A binder for this site on endoribonuclease YbeY, from a Terrabacteria group organism, faces a mixed chemical problem. Aromatic and aliphatic side chains lie among charged ones, many of them acidic, across strands, helices and loops. The binder must cover the greasy patches without leaving nearby polar groups short of partners.

Target sequence: MMLKLTVEFYDDYAPTYKNYRAIFKRIYAKTMKLLDYMTGEFLVEVTITDEERIRALNKEYRAKDAATDVLSFAFNDIKPGHKFKEPFVHLGSIIICVPVAQRQALELGHDARREFKFLFTHGLLHLLGYDHTNEKEEQVMITLQDQIIGKRGGKK

Starting minibinder, 71 residues: PKKKEKASEAVIVVYMLFLGRVKDKKARAEAKRKFDEALEQVANSKTDAEGKRVAYSFKEALKEIKAEAEK

Predicted starting complex, target first:
Amino acid sequence: MMLKLTVEFYDDYAPTYKNYRAIFKRIYAKTMKLLDYMTGEFLVEVTITDEERIRALNKEYRAKDAATDVLSFAFNDIKPGHKFKEPFVHLGSIIICVPVAQRQALELGHDARREFKFLFTHGLLHLLGYDHTNEKEEQVMITLQDQIIGKRGGKK
Amino acid sequence: PKKKEKASEAVIVVYMLFLGRVKDKKARAEAKRKFDEALEQVANSKTDAEGKRVAYSFKEALKEIKAEAEK
């Protein structure tokens, strides 16, 4: 087996809310291949949740008592381009807040599906060692995100 | 000295997400025991790889506890 990618998707928001597993898996595959991860087994966990739950995580783990759009918990302490030696790697967990994502999509003038794609991609790049603590790093992340999901303002 | 902060972080995040998902009292008690054990095992790990394996095993144990509670 050359490359095996697994997404564990959890809907902690509402029993009947939309299932984005297939969409996230496609983005995941495109991202890993773009960044030259061509062999091995990789796992990512993604959860969609409400404001109360993500606020609790943000408070407890980031010391910020506020809801946010996405939280990423990397299981590996790595830099961009890291080559994994392990046959199996758990990349970490991405937690997306549905109401915040919906509001951001409206504010930005695109649909919520586009916003979920962006937040998942953003979180995944963080799990792979990318950050945006300065303008240069931010531009790298923006460029990668555009390559993976297209520039803002894509097809309607 | 080895940096095991990522494995401990993983254990804590997995546990917090479980508590939000599972309300069954028996399941939560079992998860708490597993959580305490996992944190201790990570703290005692000799390598980063060992700590990561502990965190993953804990995650799988909680998945089993959740699945059992949902029957």

The binder meets the target with helices 1 and 3. All structures and effects on binding described here are computed, and none is measured in an experiment. Each mutant is made from and compared with the working design, the best sequence so far.

## Mutant 1: K59A

What happens when binder Lys59, in helix 3, is cut back to alanine?

Prediction: K59A is expected to reduce affinity greatly. The lysine forms a salt bridge with target Glu8 and rests against target His90. A methyl group has neither its charge nor its reach, which may be why no reliable complex emerges.

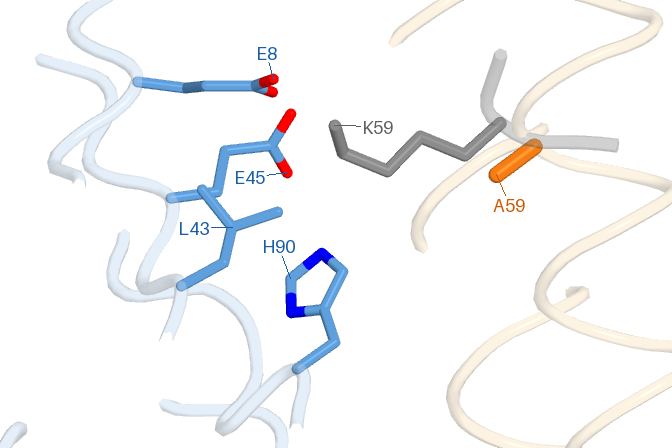
K59A near target Glu8, Glu45 and His90, with the old side chain gray, the new one orange and target residues blue. Only one of the repeated predictions is pictured each time, with dashes for its possible hydrogen bonds; the text counts only contacts that most of the models share.

## Mutant 2: K59Q

Can glutamine stand in for the same lysine?

Prediction: K59Q is predicted to be deleterious, and the binder's placement becomes uncertain. Glutamine keeps some length and polarity but cannot form a salt bridge with target Glu8, suggesting that charge matters.

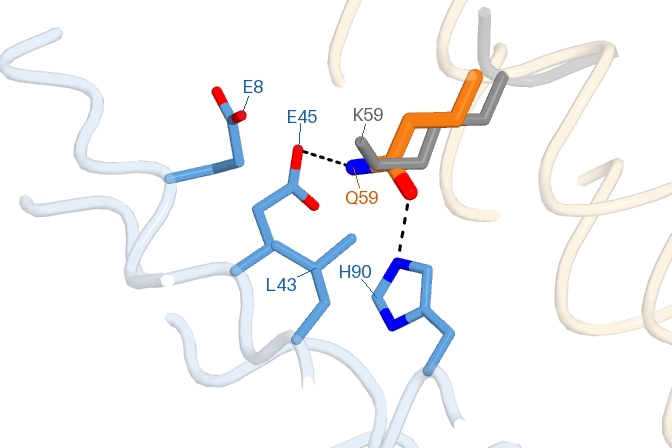
K59Q with target Glu8, Glu45 and His90.

## Mutant 3: L17R

How does arginine fare in place of binder Leu17, in helix 1?

Prediction: A large loss of affinity is expected for L17R. Leucine makes a hydrophobic contact with Ile95 on a target strand, whereas the mutant has no dependable pose. Burying a charge against that hydrocarbon is probably costly.

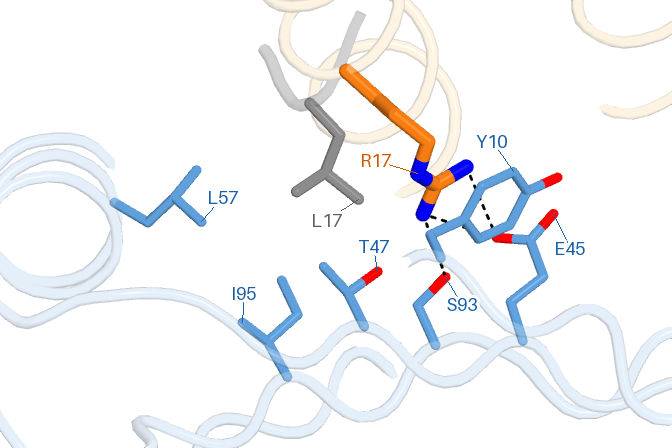
L17R with target Glu45, Leu57 and Ile95.

## Mutant 4: K59T

What does a short, branched threonine do at binder position 59?

Prediction: K59T is expected to reduce affinity. The model cannot place this mutant securely. Like alanine and glutamine, threonine lacks the charge that pairs with target Glu8.

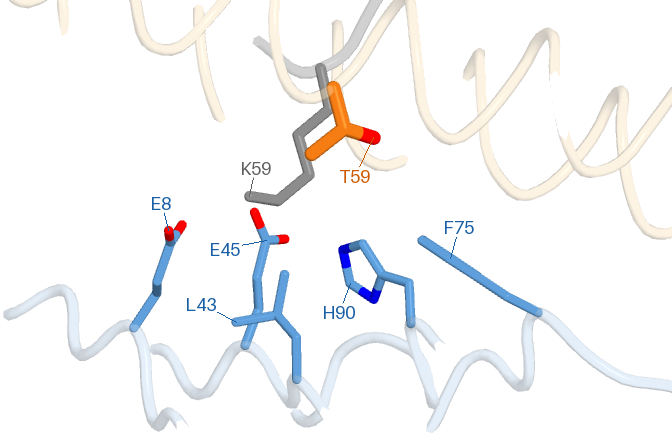
K59T beside target Glu8, Leu43 and His90.

## Mutant 5: K63P

What follows when binder Lys63, one turn further along helix 3, becomes proline?

Prediction: K63P is predicted to be deleterious, leaving the binding mode unresolved. It removes a second salt bridge to target Glu8. Proline may also distort the helix, and this mutant cannot separate the two effects.

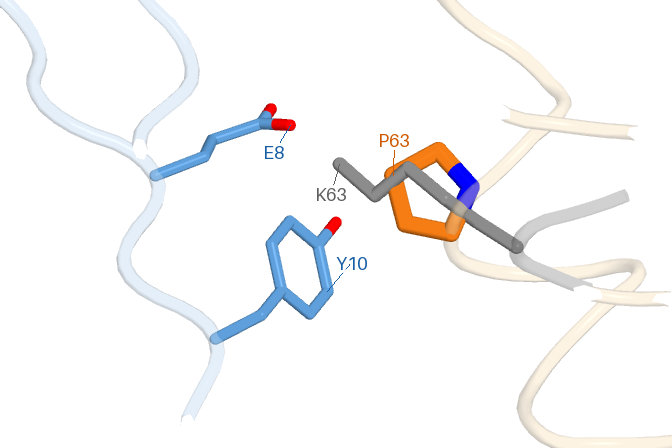
K63P laid onto the working design's pose, with target Glu8 and Tyr10.

## Mutant 6: R21S

What if binder Arg21, in helix 1, becomes serine?

Prediction: R21S is expected to reduce affinity sharply. Arginine lies against target Tyr10 and Asp12, forms salt bridges with target Asp12 and Glu45, and hydrogen-bonds to target Thr47. Serine is presumably too small to serve this network, and no convincing pose remains.

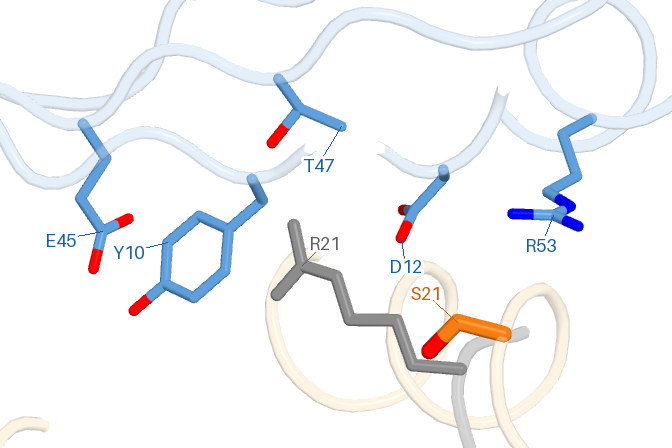
R21S among target Tyr10, Asp12, Glu45 and Thr47.

## Mutant 7: G20D

How does the interface respond to aspartate at binder Gly20?

Prediction: G20D is predicted to be deleterious. This helix 1 glycine only grazes target Arg53. Aspartate might pair with that arginine, but it also adds bulk and negative charge near target Asp12. Without a trustworthy pose, the cause stays open.

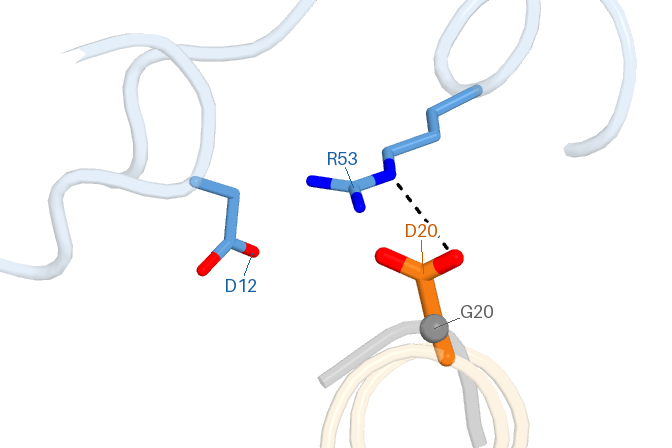
G20D with target Asp12 and Arg53.

## Mutant 8: R21M

Can a long, uncharged methionine replace binder Arg21?

Prediction: Reduced affinity is expected for R21M, whose docking is uncertain. Methionine could mimic arginine's packing against target Tyr10, perhaps explaining a milder loss than with serine, but it cannot supply the salt bridges.

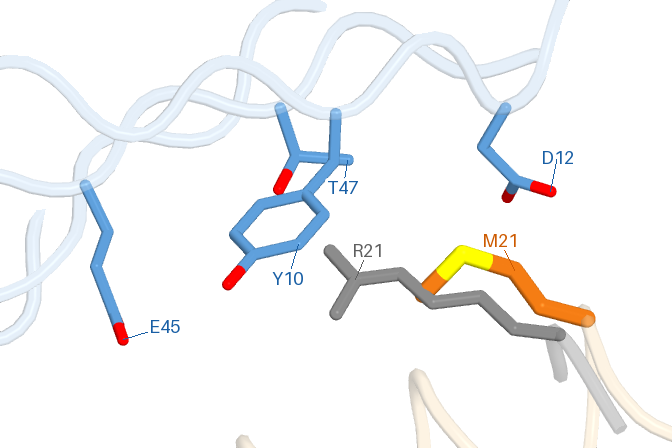
R21M with target Tyr10, Asp12, Glu45 and Thr47.

## Mutant 9: K63E

What does reversing the charge of binder Lys63 do?

Prediction: K63E is expected to reduce affinity, and it yields no well-defined complex. Binder Glu60 already sits near target Glu8, so exchanging the lysine's salt bridge for another carboxylate probably adds repulsion.

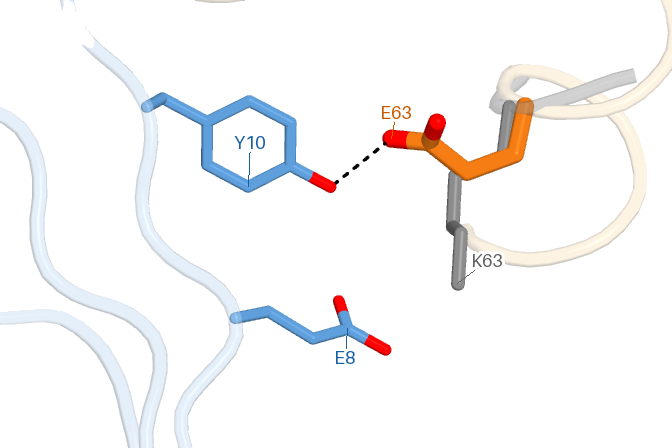
K63E with target Glu8 and Tyr10.

## Mutant 10: V14H

What happens when binder Val14, in helix 1, becomes histidine?

Prediction: V14H is expected to enhance affinity greatly. Valine scarcely reaches target Phe75, while histidine packs against both Phe75 and target Glu45 and hydrogen-bonds to the latter. A polar ring seems well suited to this meeting of aromatic and acidic groups.

Elsewhere, binder Arg21 gives up its salt bridge to target Glu45, binder Lys59 now leans on that glutamate, and binder Lys6 gains a hydrogen bond to the backbone of target Ala74. This mutant becomes the working design.

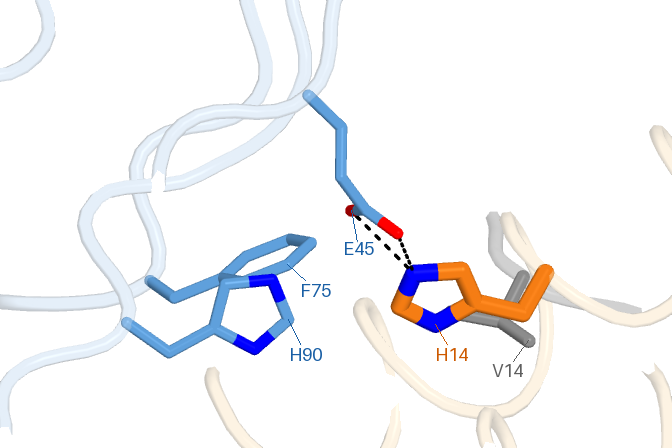
V14H with target Glu45, Phe75 and His90.

## Mutant 11: I12V

Does shortening binder Ile12 to valine matter?

Prediction: I12V is predicted to be neutral. Both side chains reach from helix 1 to target Tyr61, so the extra carbon appears to contribute little. The working design keeps isoleucine.

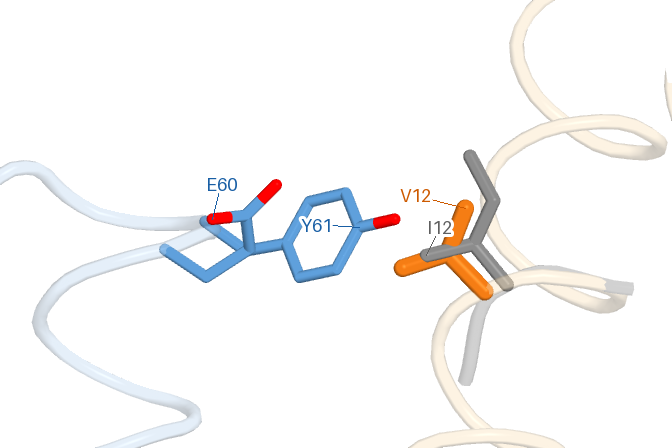
I12V with target Glu60 and Tyr61.

## Mutant 12: K6I

What comes of exchanging binder Lys6, early in helix 1, for isoleucine?

Prediction: K6I is predicted to be beneficial. The hydrogen bond to the backbone of target Ala74 gives way to packing against Phe75 and Asp77 in a target loop. Covering the aromatic ring may be worth more than a bond from a flexible lysine. Binder Tyr56 also gains contact with target Leu43, while binder His14 loses its packing against target Glu45. The mutation is carried forward.

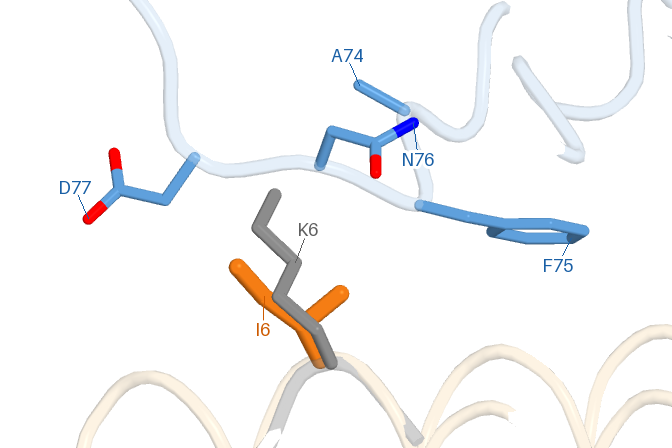
K6I with target Ala74, Phe75 and Asp77.

## Mutant 13: K52N

Can asparagine take over from binder Lys52, in helix 3?

Prediction: K52N is predicted to be strongly deleterious. Lysine hydrogen-bonds to target Asn76 in that same loop, and the mutant has no reliable placement. Asparagine may be too short to reach, though this bond alone hardly explains so large an effect.

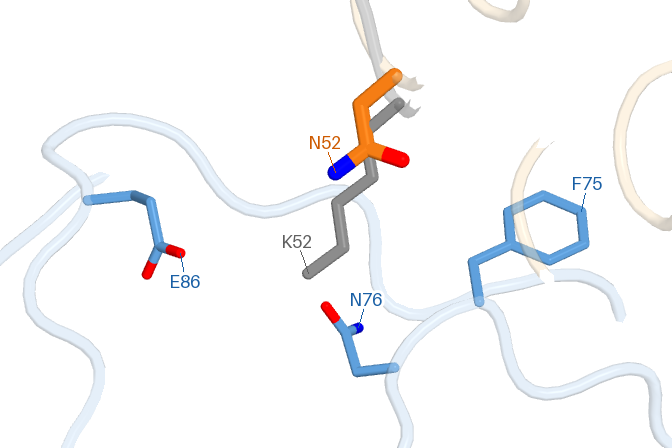
K52N with target Phe75, Asn76 and Glu86.

## Mutant 14: I6L

How does leucine compare with its isomer at binder position 6?

Prediction: I6L is expected to leave affinity essentially unchanged. Leucine keeps the contact with target Asp77 but trades target Phe75 for Asn76. Binder Lys52 gains packing against target Asn76, and binder Tyr56 loses target Leu43. General packing on the loop thus seems to matter more than covering the ring itself. Isoleucine stays.

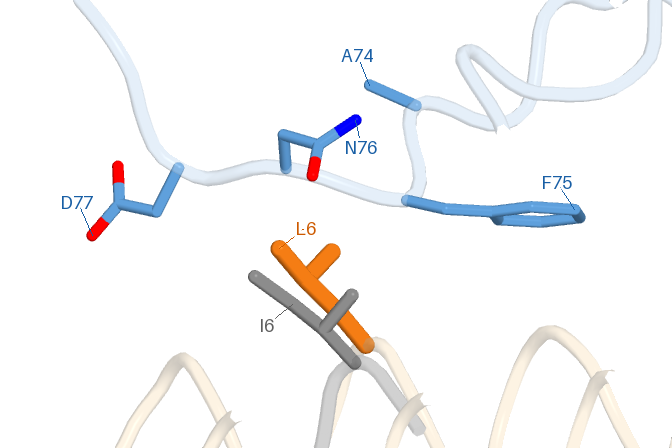
I6L with target Phe75, Asn76 and Asp77.

## Mutant 15: A7Q

What if the neighbouring binder Ala7 grows into glutamine?

Prediction: Enhanced affinity is expected for A7Q. Alanine has no consistent target contact, whereas glutamine hydrogen-bonds to the backbone of target Phe75, plausibly fastening helix 1 to the loop. At target Glu45, binder His14 regains its packing and binder Lys59 adds a salt bridge, although binder Tyr56 parts from target Leu43. A7Q joins the working design.

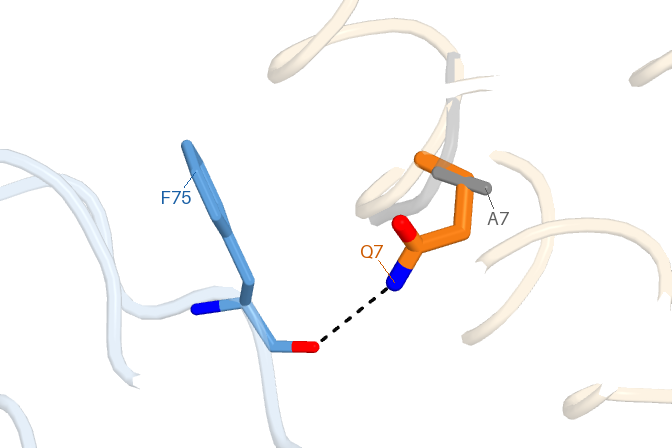
A7Q with target Phe75.

## Mutant 16: R21F

How does an aromatic ring serve in place of binder Arg21?

Prediction: R21F is predicted to be deleterious. Phenylalanine packs against target Tyr10, Asp11, Asp12 and Thr47, but forfeits the salt bridge to Asp12 and the hydrogen bond to Thr47. The bridge from binder Lys59 to target Glu45 also disappears. Packing apparently cannot replace polar bonds on this acidic patch.

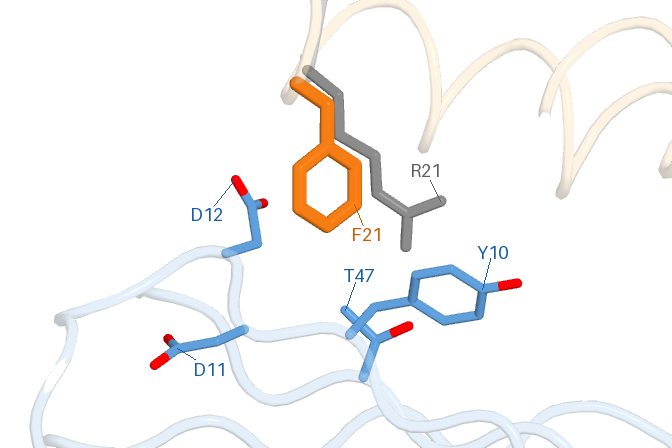
R21F with target Tyr10, Asp11, Asp12 and Thr47.

## Mutant 17: I12G

What happens if binder Ile12 loses its side chain altogether?

Prediction: I12G is expected to enhance affinity. Isoleucine rests against target Tyr61, which glycine only brushes. The contacts do not explain the gain, and glycine usually makes a helix less stable. The working design takes on I12G.

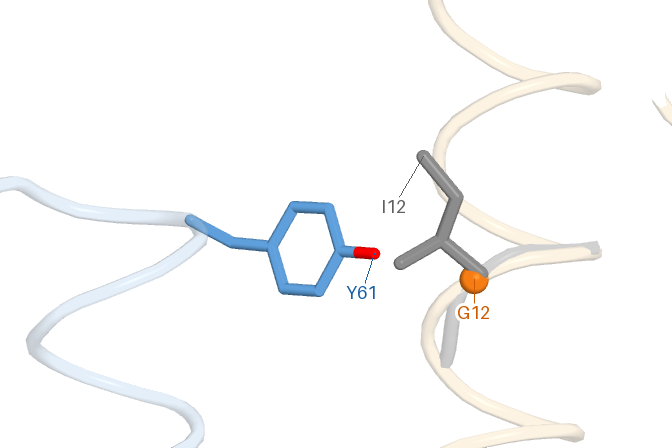
I12G with target Tyr61.

## Mutant 18: K63R

Does it matter which basic residue occupies binder position 63?

Prediction: K63R is predicted to be neutral. Arginine preserves the salt bridge to target Glu8. Together with the proline and glutamate mutants, this suggests that positive charge is what counts. Lysine is retained.

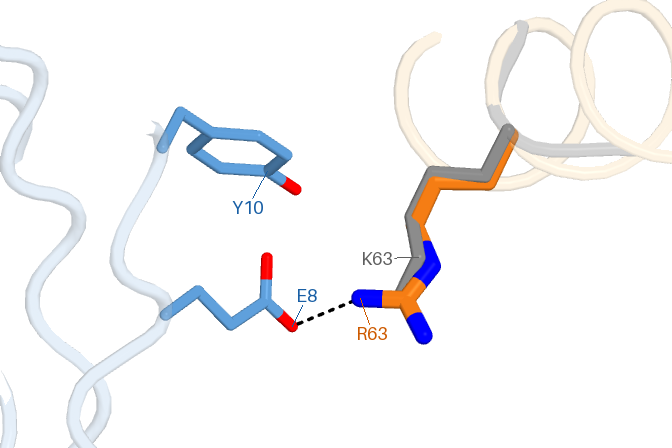
K63R with target Glu8 and Tyr10.

## Mutant 19: L17K

What does lysine do in place of binder Leu17?

Prediction: L17K is expected to reduce affinity severely, and no credible bound arrangement is found. As with arginine, the likely cause is a charge where leucine meets the nonpolar target Ile95. Leucine stays.

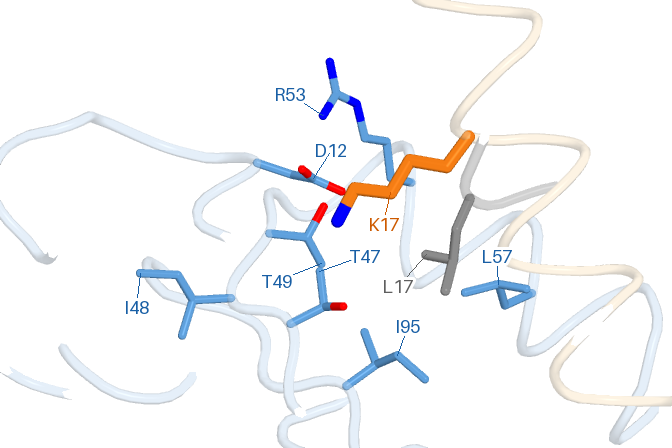
L17K laid onto the working design's pose, with target Thr47, Leu57 and Ile95.

## What the target favors

The best design of the series carries K6I, A7Q, I12G and V14H, which together are expected to enhance affinity greatly over the start. Its interface is modelled with confidence.

Final sequence: PKKKEIQSEAVGVHYMLFLGRVKDKKARAEAKRKFDEALEQVANSKTDAEGKRVAYSFKEALKEIKAEAEK

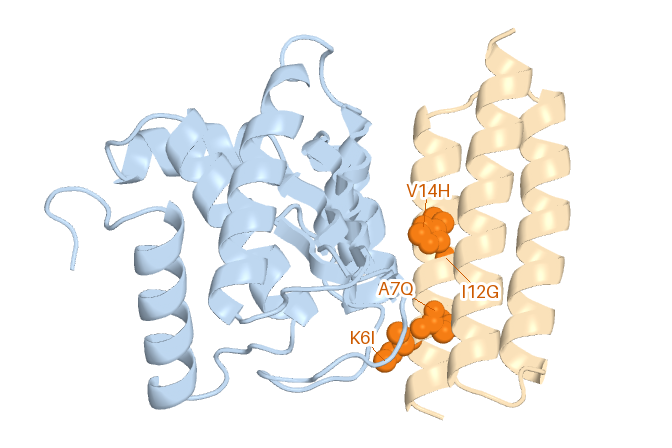
The whole final complex, with the target pale blue, the binder pale orange and side chains that differ from the start as orange spheres.

The predictions favor positive charge opposite the target's acids. Binder Arg21 pairs with target Asp12, while binder Lys59 and either lysine or arginine at position 63 pair with target Glu8. Binder Lys52 hydrogen-bonds to target Asn76 and, in the final model, forms a salt bridge with target Glu86.

On binder helix 1, they favor leucine at 17 against target Ile95, histidine at 14 beside target Glu45 and Phe75, isoleucine or leucine at 6 against the target loop, and glutamine at 7 to reach that loop's backbone. Glycine is preferred at 12, for unclear reasons. Binder Ala10, Val13, Met16 and Tyr56 also cover aromatic target residues, but no mutant tests them.

The predictions argue against placing a positive charge at binder position 17, putting aspartate at 20, or giving up the basic side chains at 21, 52, 59 and 63.